# Editing an antibody Fv against a Cellulosilyticum transposase

The target was an IS3/IS911 family transposase protein from Cellulosilyticum, possibly a single domain of it.

Target sequence: MYNKYSEQMKEETAIYILESGKSITIASKELEINVNTACRWINKYKKKHGIISNENKPASSDEMQDKIKDLEKQLKARDREITHHKKQLENEQEKVEILKKSLLIFMEPHA

Starting Fv, numbered sequentially along each chain: VH: QVQLQQPGSELVRPGASVKLSCKASGYTDGPFFAHWVKQRPGQGLEWIGNIFSFDSQINYNEKFKRKATLTVDTSSNTAYMELSSLTSEDSAVYFCTVAVMLYWGQGTSVTVSS VL: DVVMTQTPLSLPVSLGDQASISCRSSQSLDDSDGNAGLHWYLQKPGQSPKLLIYKVSNRVSGVPDRFSGSGSGTDFTLKISRVEAEDLGVYFCSQLINFIQTFGGGTKLEIK

Backbone model:
Amino acid sequence: MYNKYSEQMKEETAIYILESGKSITIASKELEINVNTACRWINKYKKKHGIISNENKPASSDEMQDKIKDLEKQLKARDREITHHKKQLENEQEKVEILKKSLLIFMEPHA
Amino acid sequence: QVQLQQPGSELVRPGASVKLSCKASGYTDGPFFAHWVKQRPGQGLEWIGNIFSFDSQINYNEKFKRKATLTVDTSSNTAYMELSSLTSEDSAVYFCTVAVMLYWGQGTSVTVSS
Amino acid sequence: DVVMTQTPLSLPVSLGDQASISCRSSQSLDDSDGNAGLHWYLQKPGQSPKLLIYKVSNRVSGVPDRFSGSGSGTDFTLKISRVEAEDLGVYFCSQLINFIQTFGGGTKLEIK
């Protein structure tokens, strides 16, 4: 039994995933399509329209090493961002508590 | 070669409606998302929304949900946007664009004038 | 709602200079695969916008290699290594999350 997708359905799926802004992993899971299959369809569509992407190319060893370095940079940046945001959140929460106490003092009835 | 044809200009009265068209040519018979983008003179770009030609799924920028109505005619590969209850704030160039905003029309200049 | 903030609003340069344009989002644009739906456009006077960079760093076919994009999370940068006259215009970043798109306010690249 041959289970083959039509070319129109492959293109429709690729367009939907690209326009959704969702990760290929999440989108393919939601559509119940193998992620490698979805990647192939997306890459075919991208090639058709001259949209060059490093995400899913057949990669040389040098290209894979460059991608790994870039991903490592992104991970370090995200770790710093998370730490920064946690500290910002703690500081803002403390400011809000001080403001609440100050506001209660000003709103005490004096008349 | 993909081309998006839009009328060059539209002059309309306040309170009226206008229906803008965007005809795709050189695009295959497959489905597409058509996007609409507003640009007021000297201003930046505002995304209005998109429509998927396969099933007419529509996504709106909430700011435009009560201003714009998106439709598509797959038999003519034409996307439409109707703008209602026009005011001077709606005077702008309106672009259509497809293929993850790769192909752009030339834009339609809408002028709302009493 | 995602807010996209571009800096500077205006970037005067001499031809041959390096230019750097910043785009900041109000929330992380990173997806679960480590990619971000952050795109860059150039609009020349009287023209439609043109897509330059797809998903942070991927040049669209025909875009010169003097254009490069980088960044992650909330901070993204477009660099032009040697500005040419054809590069002048307004640059926009955009984000895409769950079918919804938002443009930055634009950065005008112009001659000093």

Every structure and binding outcome here was predicted by computation, not measured.

## Heavy Tyr103→Pro, light Asp33→Ser

With heavy Tyr103→Pro and light Asp33→Ser, predicted association was strongly disfavored relative to the starting design, which remained the template. Heavy Tyr103 had hydrogen-bonded and packed against target His49, while light Asp33 had hydrogen-bonded to target Ile24 and Thr25. Neither replacement held a contact, and the Fv docked differently, suggesting that at least one was an anchor.

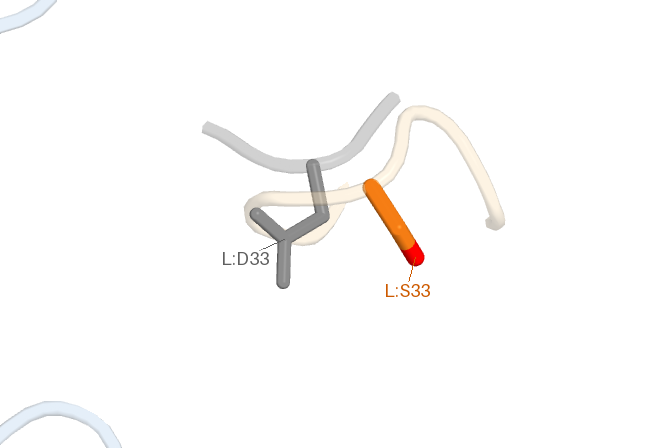
Light Asp33→Ser, overlaid on the new pose, with the old side chain gray, the new one orange and no target residues (blue elsewhere) near enough to draw. Dashes in these pictures mark polar contacts in a single prediction; the text follows the consensus of the predictions, so the two can differ.

## Light Asp31→Lys and Asn58→Ile

Introduced into the template, light Asp31→Lys and Asn58→Ile produced a predicted loss in binding. Light Lys31 traded packing on target Ser23 for a hydrogen bond to the Gly21 backbone. Light Ile58, whose side chain cannot hydrogen-bond, gave up asparagine's hold on the target's Ile52–Asn54 loop, and the pose shifted.

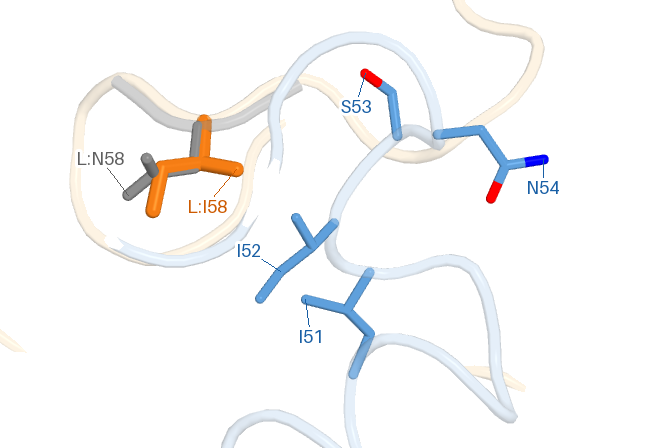
Light Asn58→Ile beside target Ile51 to Asn54.

## Heavy Phe54→Ser, light Asp30→Arg, Ser32→Asp and Arg59→Leu

These four edits were evaluated together, and the prediction was neutral. Heavy Ser54 gained a hydrogen bond to target Glu12 while light Asp32 lost one to target Ser23, perhaps an even trade. The other two positions hardly engaged the target before or after.

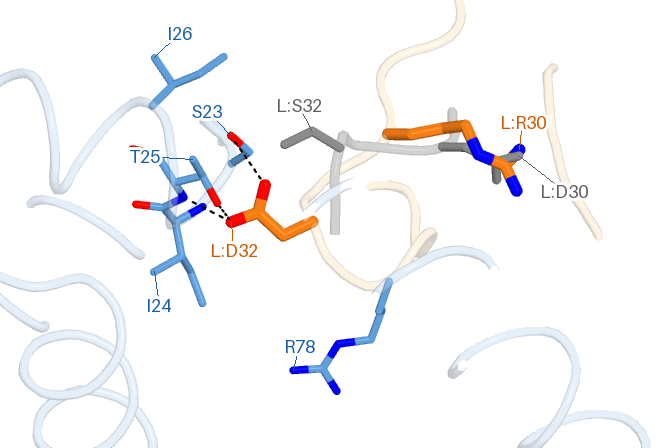
Light Ser32→Asp and Asp30→Arg with target Ser23 to Ile26 and Arg78.

## Heavy Pro31→Thr and Val100→Leu, light Asp30→Leu and Leu96→Asn

This combination was predicted to hinder binding. Heavy Thr31 added packing on target Ile15, but heavy Leu100 lacked valine's packing on target Leu18 and Glu19, and light Asn96 only grazed the Glu19–Gly21 stretch where leucine had rested. The pose shifted, and light Asn58 lost its hydrogen bond to target Asn54. No single edit could be blamed.

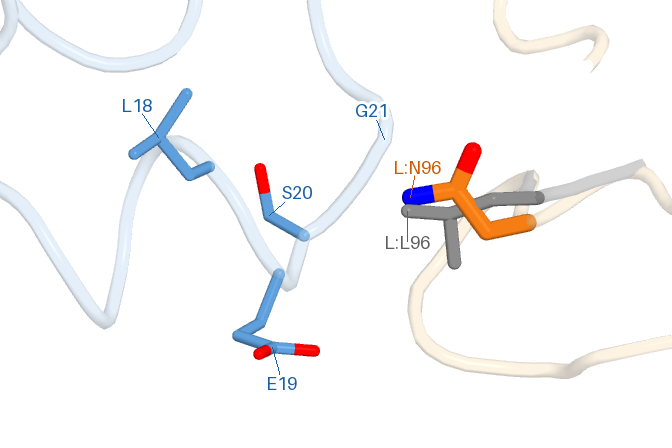
Light Leu96→Asn beside target Leu18 to Gly21.

## Heavy Tyr103→Leu, light Asp33→Gly, Tyr54→Phe and Phe99→Leu

The variant carrying these edits was predicted to bind far worse. It could not be placed reliably, so its contacts were unknown. Like the first variant, it replaced both heavy Tyr103 and light Asp33, and it also removed the light Phe99 ring from target Tyr16, Glu19 and Ser20.

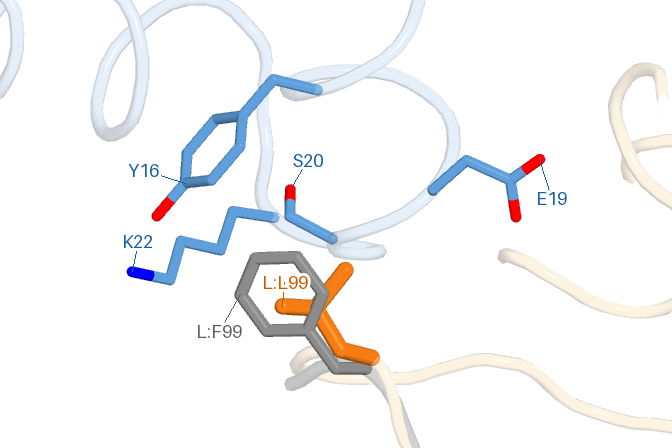
Light Phe99→Leu, laid onto the template's pose, with target Tyr16, Glu19, Ser20 and Lys22.

## Heavy Val100→Leu, light Asp30→Leu

With heavy Val100→Leu and light Asp30→Leu alone, predicted association was favored, and this variant became the template. In CDR-H3, heavy Leu100 retained the packing on target Leu18 and Glu19 and the backbone hydrogen bond to Glu19, while heavy Phe52 gained target Ile15. The longer side chain may have fitted this helix better, although light Leu30, which made no steady contact, could have helped indirectly.

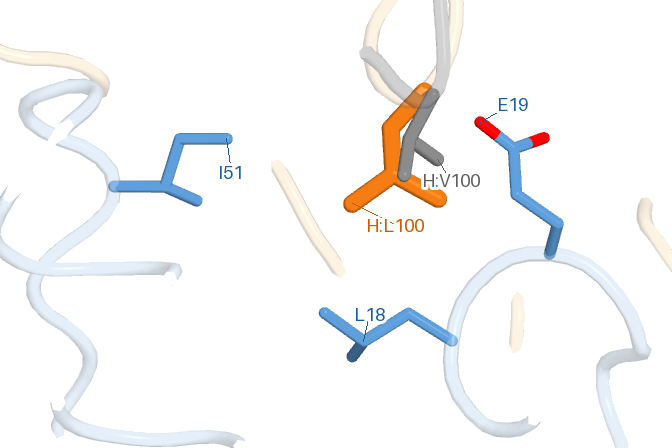
Heavy Val100→Leu with target Leu18, Glu19 and Ile51.

## Heavy Tyr27→Ile, Phe33→Asp and Phe52→Ala, light Asp31→Ser

Introduced together, these edits produced a large predicted loss in binding. No dependable pose emerged. Three aromatic rings were gone, including the two covering target Ile15, Tyr16 and Glu19. Heavy Asp33 would also have put a negative charge near target Glu19, a plausible further penalty.

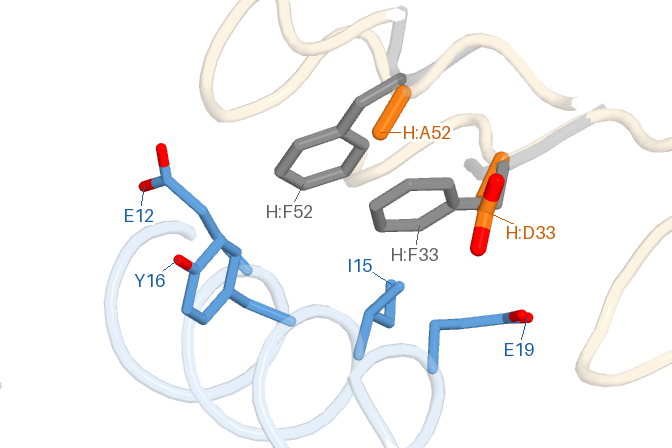
Heavy Phe33→Asp and Phe52→Ala, laid onto the template's pose, with target Glu12, Ile15, Tyr16 and Glu19.

## Heavy Ala99→Val, light Ser57→Tyr

Heavy Ala99→Val and light Ser57→Tyr drew a favorable binding prediction, and both were carried forward. Heavy Val99 packed against target Tyr45 and His49, where alanine had scarcely reached, and light Tyr57 found target Glu63. Filling unused space apparently outweighed the loss of heavy Tyr27's packing on target His49.

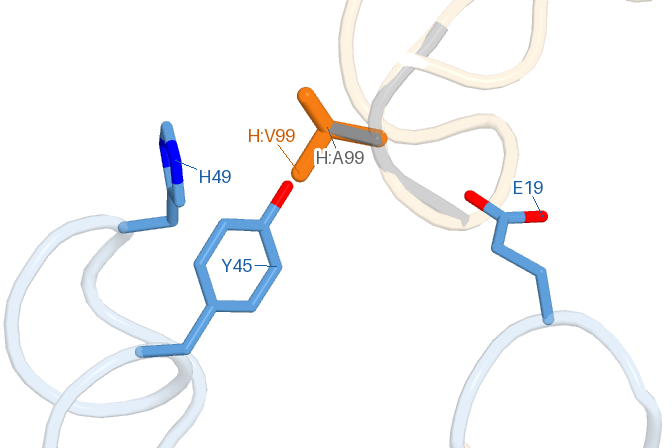
Heavy Ala99→Val, overlaid on the new pose, with target Glu19, Tyr45 and His49.

## Heavy Phe32→Tyr, light Asn58→Asp, Arg59→Tyr and Val60→Ile

These edits were predicted to help binding, and all four joined the template. Light CDR-L2 positions 58 to 60 had only brushed the target in the previous template. Now light Asp58 formed a salt bridge with target Lys46 and a hydrogen bond to the Asn54 backbone. Light Tyr59 hydrogen-bonded to target Ile52 and Asn54, and light Ile60 packed on target Ile51. Heavy Tyr32 made no steady contact, so the gain probably came from matching the target's charge and loop surface.

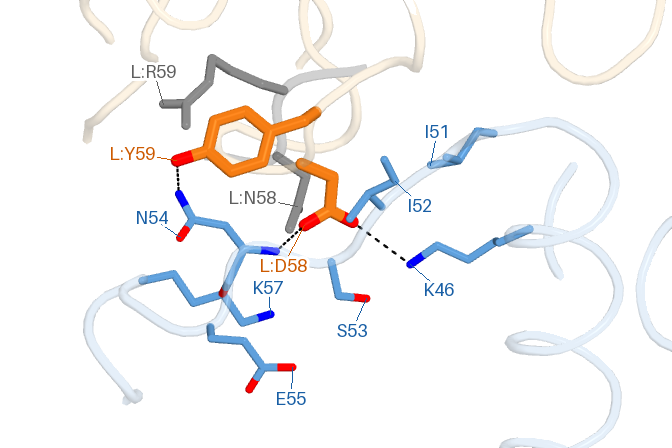
Light Asn58→Asp and Arg59→Tyr with target Lys46, Ile51 to Glu55 and Lys57.

## Heavy Thr28→Ser, light Gln101→Asn

Heavy Thr28→Ser and light Gln101→Asn left predicted binding essentially unchanged, and the template stayed. Heavy Thr28 had merely skimmed target Lys48, and light Gln101 had no lasting contact, so shortening them presumably cost little.

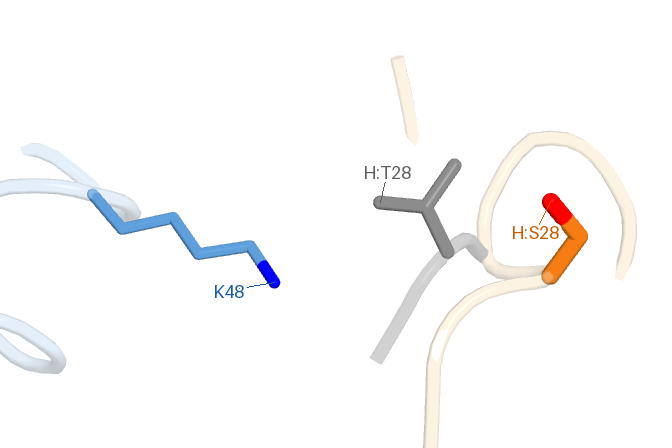
Heavy Thr28→Ser near target Lys48.

## Heavy His35→Leu and Val99→Phe, light Gly34→Arg and Asn98→Leu

With these edits, predicted association was disfavored relative to the template. Heavy Leu35 could not reproduce histidine's hydrogen bond to target Glu19. Heavy Phe99 still packed on target Tyr45 and His49, and light Leu98 gained target Lys22, but the pose shifted. The missing polar partner or the bulkier ring may have been responsible.

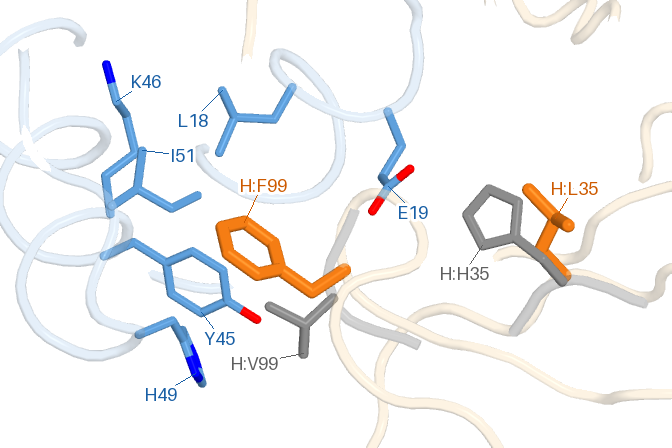
Heavy Val99→Phe and His35→Leu, overlaid on the new pose, with target Leu18, Glu19, Tyr45, Lys46, His49 and Ile51.

## Heavy Phe33→Leu, light Tyr54→Lys

In the template, heavy Phe33→Leu and light Tyr54→Lys lowered predicted binding. Heavy Leu33 kept target Glu19 but lost Ile15 and Tyr16. At the framework position, light Lys54 lost tyrosine's packing on target Lys46 and Ile51, perhaps through like-charge repulsion. Light CDR-L2 also shed hydrogen bonds, and new light CDR-L1 contacts around target Asp70 evidently did not compensate.

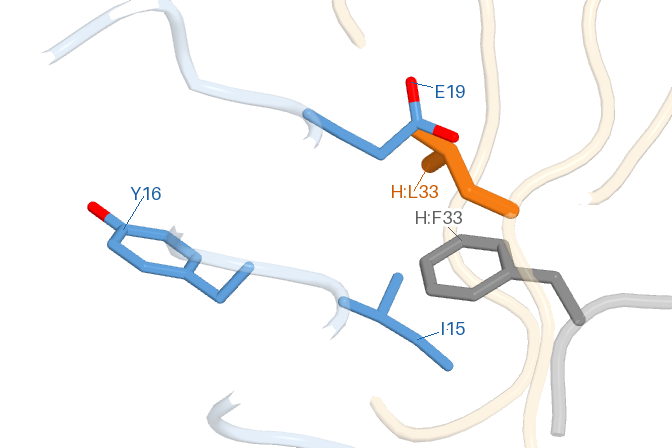
Heavy Phe33→Leu with target Ile15, Tyr16 and Glu19.

## Heavy Thr28→Tyr, Pro31→Arg and Leu100→Lys, light Leu96→His

The binding prediction for this set was unfavorable. Yet heavy Arg31 gained a salt bridge with target Glu12, light His96 hydrogen-bonded to the backbone of target Glu19 and Gly21, and heavy Lys100 kept leucine's contacts. The contacts did not explain the loss, though burying a lysine against target Leu18 may have been costly.

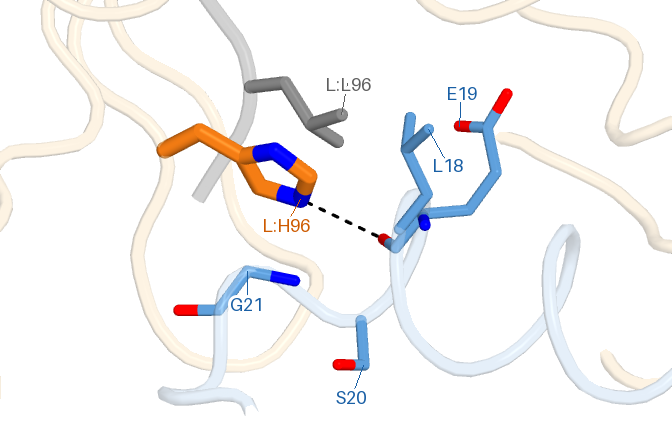
Light Leu96→His beside target Leu18 to Gly21.

## Heavy Ser56→Arg, light Leu96→Asn

Heavy Ser56→Arg with light Leu96→Asn was predicted to be binding-neutral, leaving the template in place. Heavy position 56 stayed off the interface. Light Asn96 gave up leucine's packing on target Ser20 and Gly21, which suggested that this contact was dispensable here.

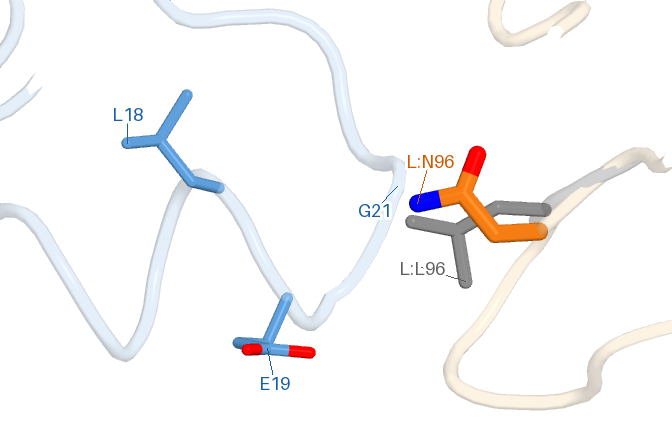
Light Leu96→Asn, overlaid on the new pose, with target Leu18, Glu19 and Gly21.

## Heavy Ala34→Pro, light Leu96→Asn

With heavy Ala34→Pro and light Leu96→Asn, the Fv was expected to bind no differently, and neither edit was kept. Heavy Pro34 made no steady contact, though neighboring Phe33 lost target Tyr16. Light Asn96 again sat loosely, so it alone seemed an unlikely cause of the fourth variant's loss.

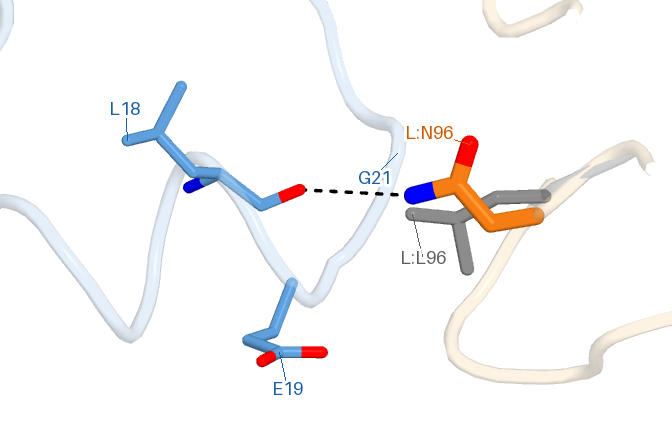
Light Leu96→Asn, overlaid on this variant's pose, near target Leu18, Glu19 and Gly21.

## Heavy Asp29→Leu, light Tyr59→Trp

For heavy Asp29→Leu and light Tyr59→Trp, predicted association was on par with the template, which stayed. Light Trp59 kept the backbone hydrogen bond to target Ile52 and exchanged a hydrogen bond to Asn54 for packing on Ile52. Either ring seemed to suit this loop. Heavy position 29 lost only a glancing contact with target Glu11.

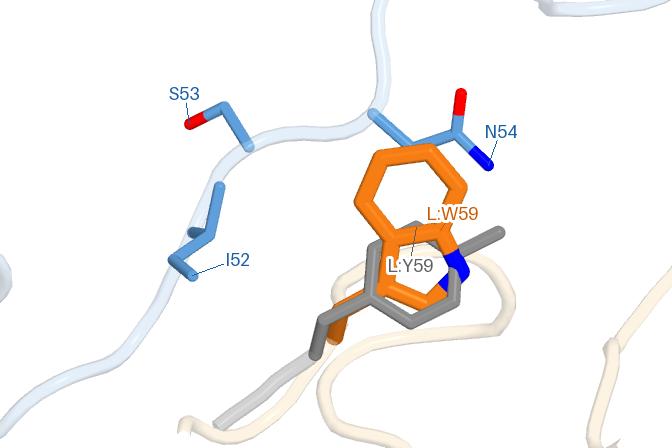
Light Tyr59→Trp with target Ile52, Ser53 and Asn54.

## Heavy Pro31→Gly and Phe52→Ile, light Asn35→Ala and Tyr54→Phe

Introduced into the template, these edits produced no net change in predicted binding and were not kept. Packing on target Glu12 and Tyr16 thinned, and light Ala35 lost a hydrogen bond to target Lys57. However, light Phe54 retained target Lys46 and Ile51 and added Leu18, suggesting that the ring mattered more than the hydroxyl.

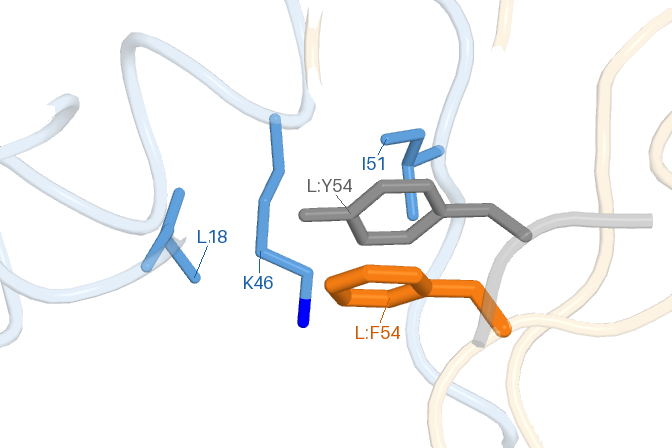
Light Tyr54→Phe with target Leu18, Lys46 and Ile51.

## The final design

The best design was the ninth variant, with a confidently modelled interface and far better predicted binding than the start. It carried heavy Phe32→Tyr, Ala99→Val and Val100→Leu, plus light Asp30→Leu, Ser57→Tyr, Asn58→Asp, Arg59→Tyr and Val60→Ile.

Final sequence: VH: QVQLQQPGSELVRPGASVKLSCKASGYTDGPYFAHWVKQRPGQGLEWIGNIFSFDSQINYNEKFKRKATLTVDTSSNTAYMELSSLTSEDSAVYFCTVVLMLYWGQGTSVTVSS VL: DVVMTQTPLSLPVSLGDQASISCRSSQSLLDSDGNAGLHWYLQKPGQSPKLLIYKVYDYISGVPDRFSGSGSGTDFTLKISRVEAEDLGVYFCSQLINFIQTFGGGTKLEIK

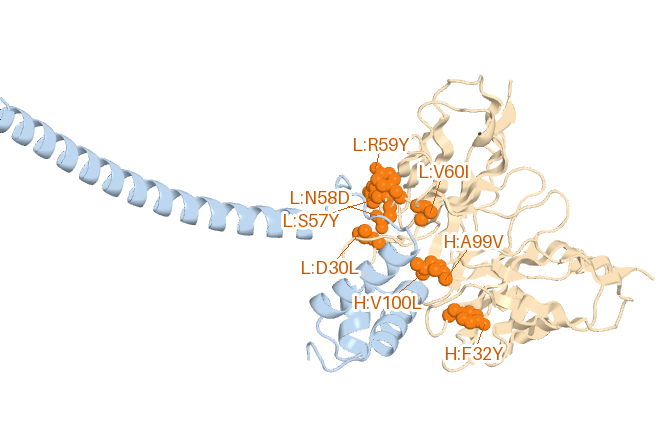
The final complex, with the target pale blue, the binder pale orange and side chains that differ from the start as orange spheres.

## What this target wants from a binder

Because edits always came in groups, preferences at single positions remain inferences. Along the target's Ile15–Ser20 stretch, the predictions favor aromatic cover from heavy Phe33 and light Phe99, a leucine at heavy 100, and heavy His35 as a hydrogen-bond partner for Glu19. At target Tyr45 and His49, they favor a compact heavy Val99 and the ring of heavy Tyr103. Target Ser23 to Thr25 suits the polar light Asp33.

Around target Lys46 and the Gly50–Asn54 loop, the predictions favor aromatics at light 54, 57 and 59, an aspartate at light 58 and an isoleucine at light 60. Light 96 and heavy 28, 29 and 56 appear more forgiving.

The predictions argue against replacing heavy Tyr103 and light Asp33 together, stripping several rings at once, or placing like charges beside target Glu19 or Lys46. They also discourage lysine at heavy 100 and nonpolar replacements for heavy 35 or light 58.